User: Which surface of its target does this nanobody cover?

The target, a DsrE family protein from Actinomycetota: MNTVILTARDPLRAGDGPHAGRAARDLAVEGHEVVLVLLEDAVVLARAGHRDAVVLEEALHAGVQVLAEEDALERRAVPRVGEGVKTTGMSEVVDLLFGWSARQAWL

The starting nanobody: QVQLQESGGGLVQPGGSLRLSCAASGSTSSILYMGWYRQAPGKQRELVAAILPEGITYYADSVKGRFTISRDNAKNTVYLQMNSLKPEDTAVYYCTARPQLSEGDYWGQGTQVTVSS

Computed backbone of the complex, before any changes:
Amino acid sequence: MNTVILTARDPLRAGDGPHAGRAARDLAVEGHEVVLVLLEDAVVLARAGHRDAVVLEEALHAGVQVLAEEDALERRAVPRVGEGVKTTGMSEVVDLLFGWSARQAWL
Amino acid sequence: QVQLQESGGGLVQPGGSLRLSCAASGSTSSILYMGWYRQAPGKQRELVAAILPEGITYYADSVKGRFTISRDNAKNTVYLQMNSLKPEDTAVYYCTARPQLSEGDYWGQGTQVTVSS
């Protein structure tokens, strides 16, 4: 099943953790086709060399497509994304939501 | 189980303004995001604007700076304020909504916007 998970929260905030990344990984392990979209503050997790990005590495390894929205990256001074993470425009994100996904969740 | 009702279309001169409204009824508590598409005669339907959770908005390049989408959650209504209208904005405008975990989008009937001298 085609699933889009979106998150806009800074994953390093106390109490929130990388919940969206774990959910995406677990769904991909179960055989779902999963796209994880990082928006707003969440894009900081995508920074190349980020020490706490293990959840993204696990999701990528499980087959999750990880997208970071390019305007959010620019506004938050993230010049390079980690290996395997792709950048995306907001128009592509909206196309996923309205056209591609069978399910979506905002986490 | 969501019904969408558009209003606010009409005829306007170039440079004018219109405000479109889309009222949602039915099972509205699960709606994650709403948006506006438009379709001009002989053209593909295109996404014009969308409002997502956390106040995140999207606008097509052709309308940035001229159109503003907003949502009144208490009324389950989304608005499209269209300023500085041009003849190329002439189209039928459709409201759409996507609930969380839905099997598809919900669509309104459309409202005609005509920008002509």

Model: It covers a helical stretch of the target bearing Met90, Val94, Leu97 and Phe98, and the nearby strand bearing Gln104 and Trp106. Numbering is sequential along each chain, without an antibody scheme. All structures and binding effects here are computed, not measured.

User: Would the Y33I/L101Y/S102D variant bind more weakly than the starting design, or more strongly?

Model: Much more strongly, by prediction, so all three mutations carry forward. In CDR1, Ile33 keeps the tyrosine's packing against target Leu97 and Phe98 but gives up its hydrogen bonds. In CDR3, where Leu101 only grazes the target, Tyr101 packs against target Ala105 and forms a backbone-to-backbone hydrogen bond with Gln104. Binder position 102 makes little contact either way. Pairing with the strand may help, but no single mutation can take the credit.

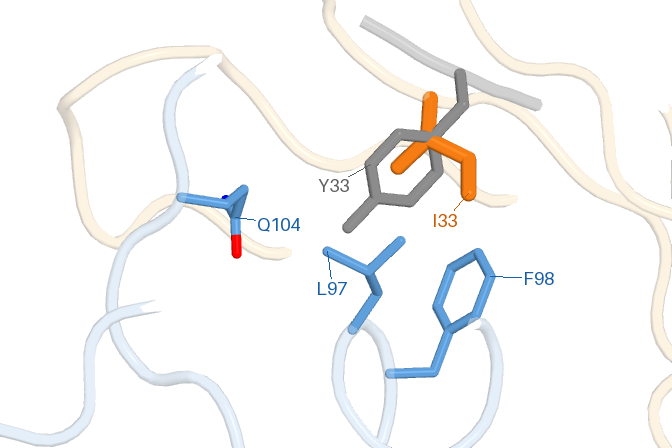
Y33I beside target Leu97, Phe98 and Gln104, with the old side chain gray, the new one orange and target residues blue. Here and below, any dashes link polar atoms that lie close in one sampled model; the text goes by what most predictions agree on, which may be fewer bonds.

User: Should I56P/R98N be considered a downgrade from the best design so far?

Model: Yes, a large predicted downgrade. In CDR2, Pro56 retains target Met90 but loses the isoleucine's contacts with Leu39 and Glu40. In CDR3, Asn98 still hydrogen-bonds to target Gln104, but lacks the arginine's bonds to the backbone of Leu97 and Ser101, probably because it is too short. Either loss could be responsible.

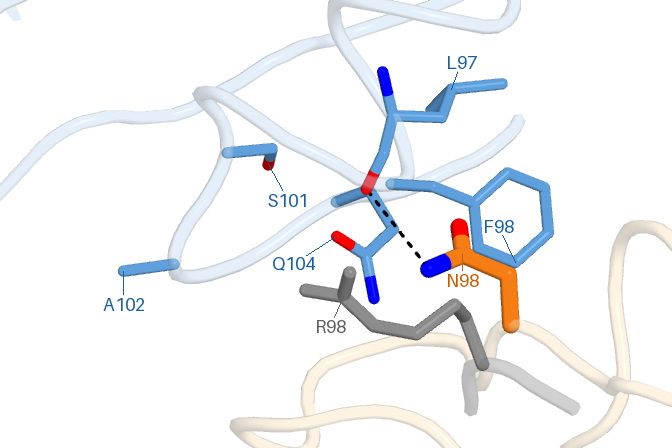
R98N with target Leu97, Phe98, Ser101, Ala102 and Gln104.

User: Briefly, what does E103N do to binding?

Model: Essentially nothing in the prediction, and Glu103 stays. This CDR3 glutamate rests against target Met1, whereas asparagine only brushes target Ala102. Neither the Met1 contact nor the charge seems important.

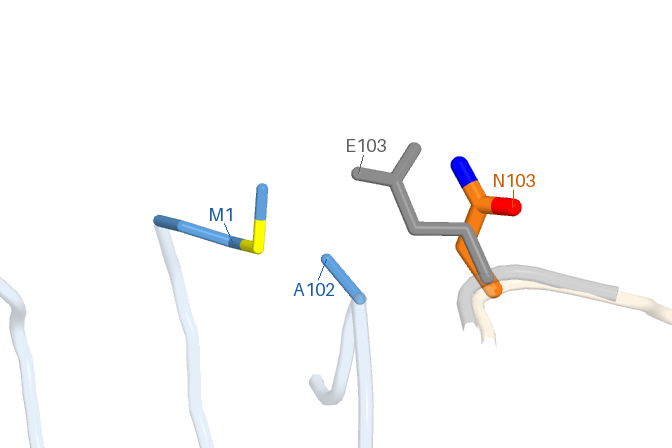
E103N with target Met1 and Ala102.

User: Hypothetically, would Y101R make this a worse binder or a better one?

Model: Far worse, as modelled. Binder Tyr101 pairs with the backbone of target Gln104 and packs against Ala105, while arginine finds no lasting contact. Binder Tyr58 also loses target Val94. The ring may hold the loop against the strand in a way that a flexible, charged side chain cannot.

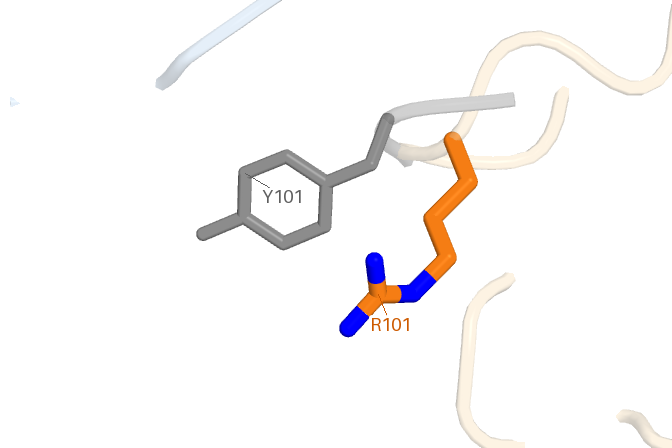
Y101R, with the old binder laid onto the new pose and no target residue near enough to draw.

User: Would D105Q weaken binding or strengthen it?

Model: It is predicted to strengthen it, making this the best design so far. In CDR3, Asp105 has no stable contact at this stage, whereas Gln105 packs against target Phe98. A longer, neutral side chain plausibly suits that aromatic ring better. Binder Ile33 also gains target Val94, Leu52 gains Trp106, and Arg98 adds a hydrogen bond to the target's Ala102 backbone.

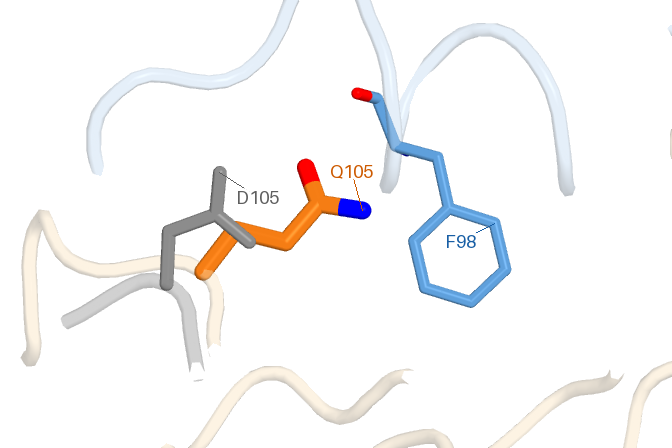
D105Q with target Phe98.

User: Is Q100D/Q105Y a step down from the best design so far?

Model: Yes, a large step down in predicted binding. In CDR3, Gln100 packs against target Trp106 and hydrogen-bonds to its backbone, and aspartate does neither. Binder Leu32 also loses its contacts with the target strand. Tyr105 keeps target Phe98 and adds hydrogen bonds to the backbone of Leu97, Phe98 and Gly99. Losing the strand contacts may outweigh those bonds, though the mutations are not tested separately.

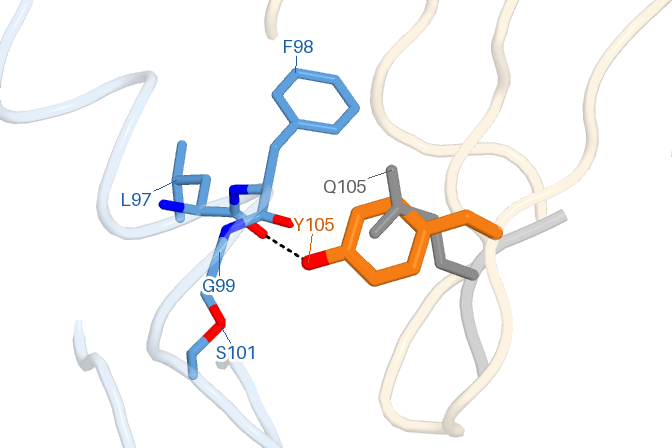
Q105Y with target Leu97, Phe98, Gly99 and Ser101.

User: In short, how does P53F affect binding?

Model: It impairs predicted binding. Pro53 in CDR2 sits against target Trp106, while phenylalanine has no consistent partner. The compact proline probably fits beside the tryptophan better, and may also help shape the loop.

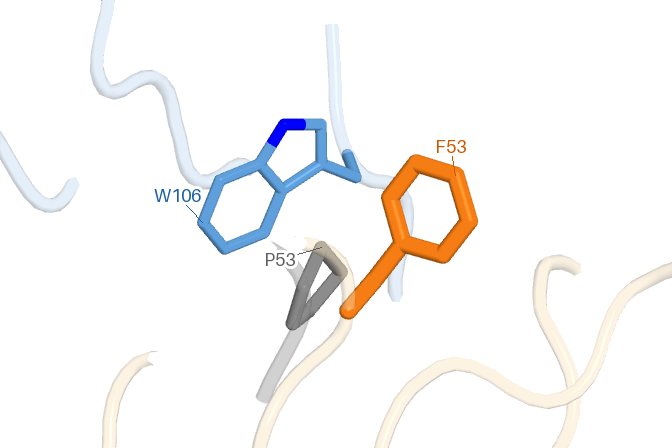
P53F with target Trp106.

User: Would M34V/P99R leave the binder worse or better?

Model: Better, according to the prediction, and both mutations are kept. Position 34 in CDR1 only skims target Phe98 with either residue, and position 99 in CDR3 hydrogen-bonds through its backbone to target Gln104 before and after. Binder Leu52 gains target Met90, while framework Leu47 loses Phe98. These contacts do not clearly explain the gain.

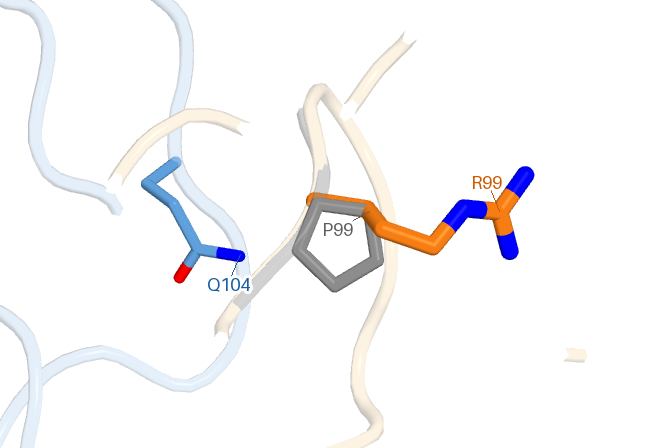
P99R with target Gln104.

User: Would A50G/R98Y bind more weakly than the best design so far, or more strongly?

Model: Much more weakly, the prediction says. Glycine removes the CDR2 methyl group that touches target Val94, and binder Ile33 loses that valine too. Tyr98 keeps the arginine's hydrogen bonds to the target backbone at Leu97 and Ser101, but not those to Ala102 and Gln104. Thinner packing, a reduced bond network or both could account for the drop.

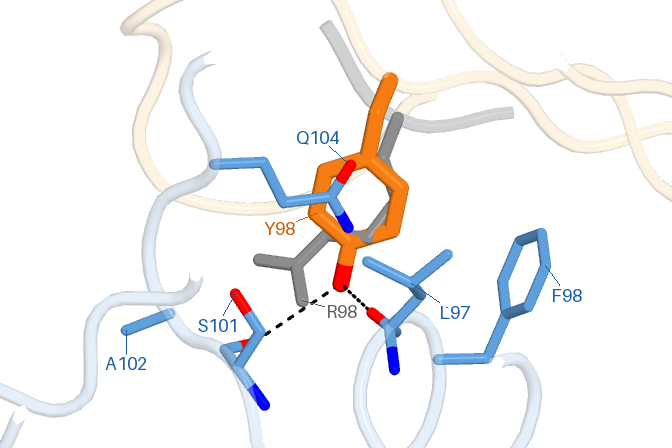
R98Y with target Leu97, Phe98, Ser101, Ala102 and Gln104.

User: Does D102Q/E103M count as a downgrade?

Model: No, it is a lateral move in predicted binding and is not adopted. Binder position 102 hydrogen-bonds to target Gln104 through its backbone, which glutamine does as well as aspartate. Met103 keeps the glutamate's contact with target Met1 and adds target Arg103, with no evident benefit. Both CDR3 charges appear dispensable.

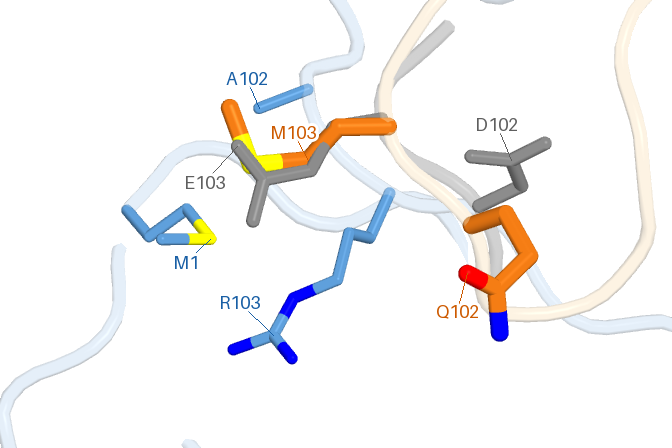
D102Q/E103M with target Met1, Ala102 and Arg103.

User: Briefly, L32D/A97V and binding?

Model: The pair sharply impairs it in the prediction. Leu32 in CDR1 lies against target Gln104, Ala105 and Trp106, whereas aspartate hardly reaches Gln104. Position 97 in CDR3 has only marginal contact with target Phe98 either way, and binder Arg98 loses its hydrogen bond to Gln104. A charge may be unwelcome on this largely nonpolar patch, but the bulkier valine could also disturb the loop.

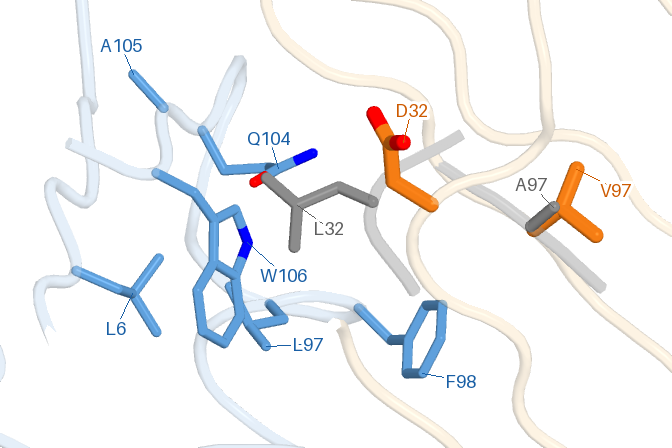
L32D/A97V with target residues including Phe98, Gln104, Ala105 and Trp106.

User: Suppose the mutation is L32I. Worse or better?

Model: Neither, as computed, so Leu32 remains. Isoleucine keeps target Gln104 but loses Ala105 and Trp106. Those two contacts therefore seem expendable, and nonpolar character may matter more at this binder position than exact shape.

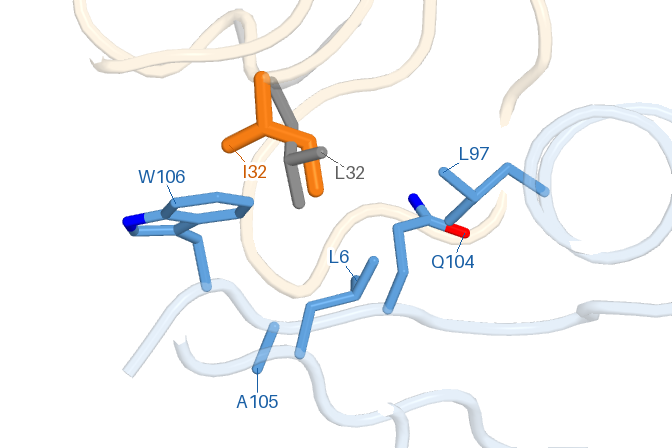
L32I with target residues including Gln104, Ala105 and Trp106.

User: Would the E54N variant bind more weakly or more strongly?

Model: Predicted binding is roughly equal, and Glu54 stays. Both side chains at this CDR2 position touch target Trp106. Asparagine adds a hydrogen bond to target Glu40, while binder Leu52 loses Trp106. The changes may cancel, or the bond may be worth little in competition with water.

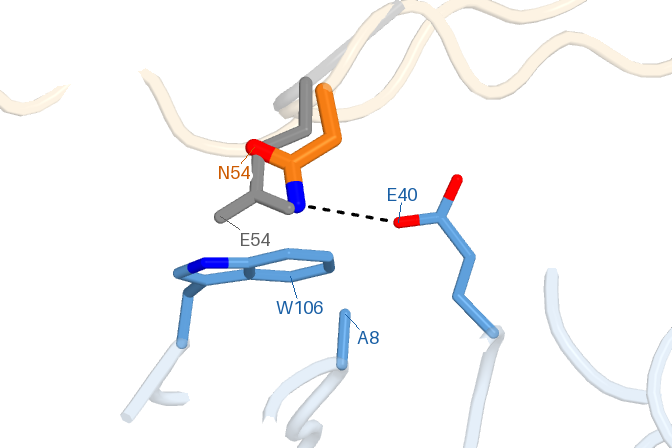
E54N with target Ala8, Glu40 and Trp106.

User: Should I regard I33N as a downgrade?

Model: Yes, a severe one in the prediction. Binder Ile33 packs against target Val94, Leu97 and Phe98. Asparagine keeps only Phe98 of these and hydrogen-bonds to Gln104, while binder Ala50 also loses Val94. The new bond apparently cannot repay the cost of putting a small polar group into a hydrophobic cluster.

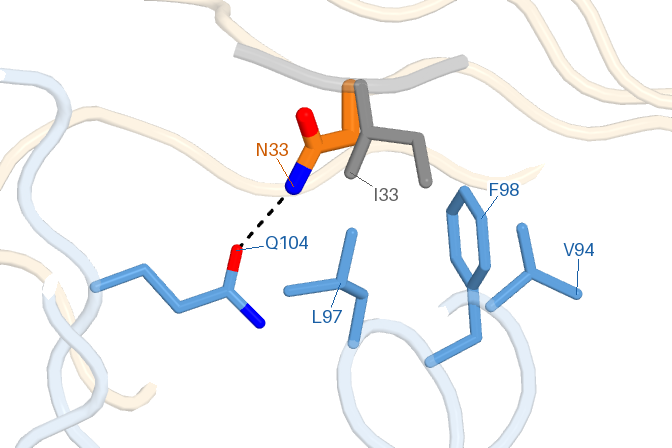
I33N with target Val94, Leu97, Phe98 and Gln104.

User: What is the effect of L52F?

Model: No appreciable effect on predicted binding, so Leu52 is retained. This CDR2 leucine touches target Met90 and Trp106, and phenylalanine adds Val93, Val94 and Leu97. However, binder Ile56 loses target Leu39 and Met90, so the larger ring may simply redistribute the packing.

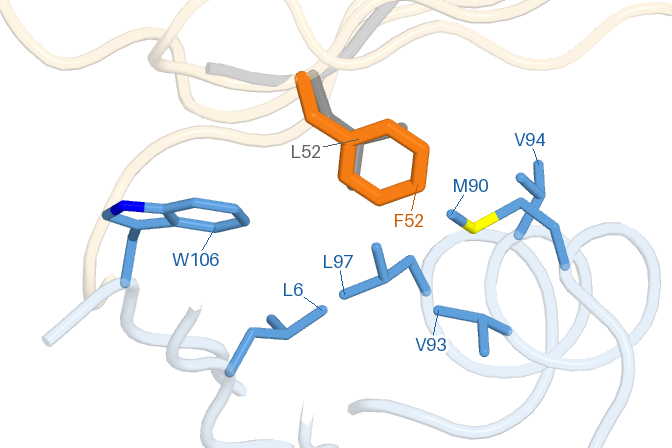
L52F with target residues including Met90, Val93, Val94, Leu97 and Trp106.

User: Hypothetically, would P53V/R98H make binding worse or better?

Model: Much worse, by prediction. Binder Val53 touches target Trp106, as proline does. His98 retains target Gln104 but loses Phe98 and the arginine's hydrogen bonds to the backbone of Leu97, Ser101 and Ala102. Binder Arg99 and Asp102 also lose their backbone bonds to Gln104. Losing Arg98 is the likelier cause, though the valine may contribute.

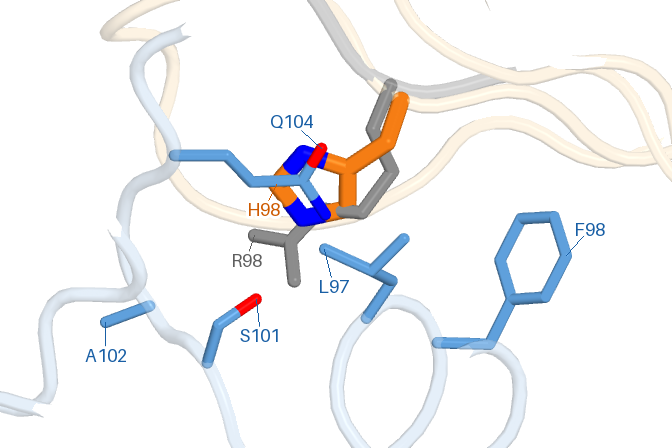
R98H with target Leu97, Phe98, Ser101, Ala102 and Gln104.

User: Which design comes out best overall?

Model: The one carrying Y33I/M34V/P99R/L101Y/S102D/D105Q. It is predicted to bind far better than the starting nanobody, with a confidently modelled interface.

Its sequence: QVQLQESGGGLVQPGGSLRLSCAASGSTSSILIVGWYRQAPGKQRELVAAILPEGITYYADSVKGRFTISRDNAKNTVYLQMNSLKPEDTAVYYCTARRQYDEGQYWGQGTQVTVSS

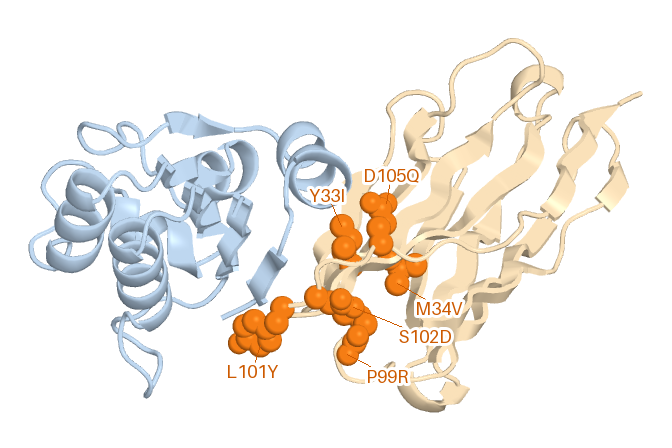
The whole final complex, with the target pale blue, the binder pale orange and side chains that differ from the start as orange spheres.

User: What does this target want from a binder?

Model: The predictions favor hydrophobic packing on its helix together with hydrogen bonds to the following loop and strand. On the binder, that means a nonpolar residue such as Ile33 against target Val94, Leu97 and Phe98, and glutamine over aspartate at 105, beside Phe98. They favor Tyr101 along the target strand, compact Pro53 against target Trp106, and leucine or isoleucine at 32.

Binder Arg98 appears to anchor the target backbone, although every replacement comes with a second mutation. The same caution applies to keeping binder Ala50, Ile56 and Gln100. Binder positions 52, 54, 102 and 103 tolerate the alternatives tried.

The predictions argue against a small polar residue at binder position 33, arginine at 101 and a bulky ring at 53, and against trading established packing for extra hydrogen bonds.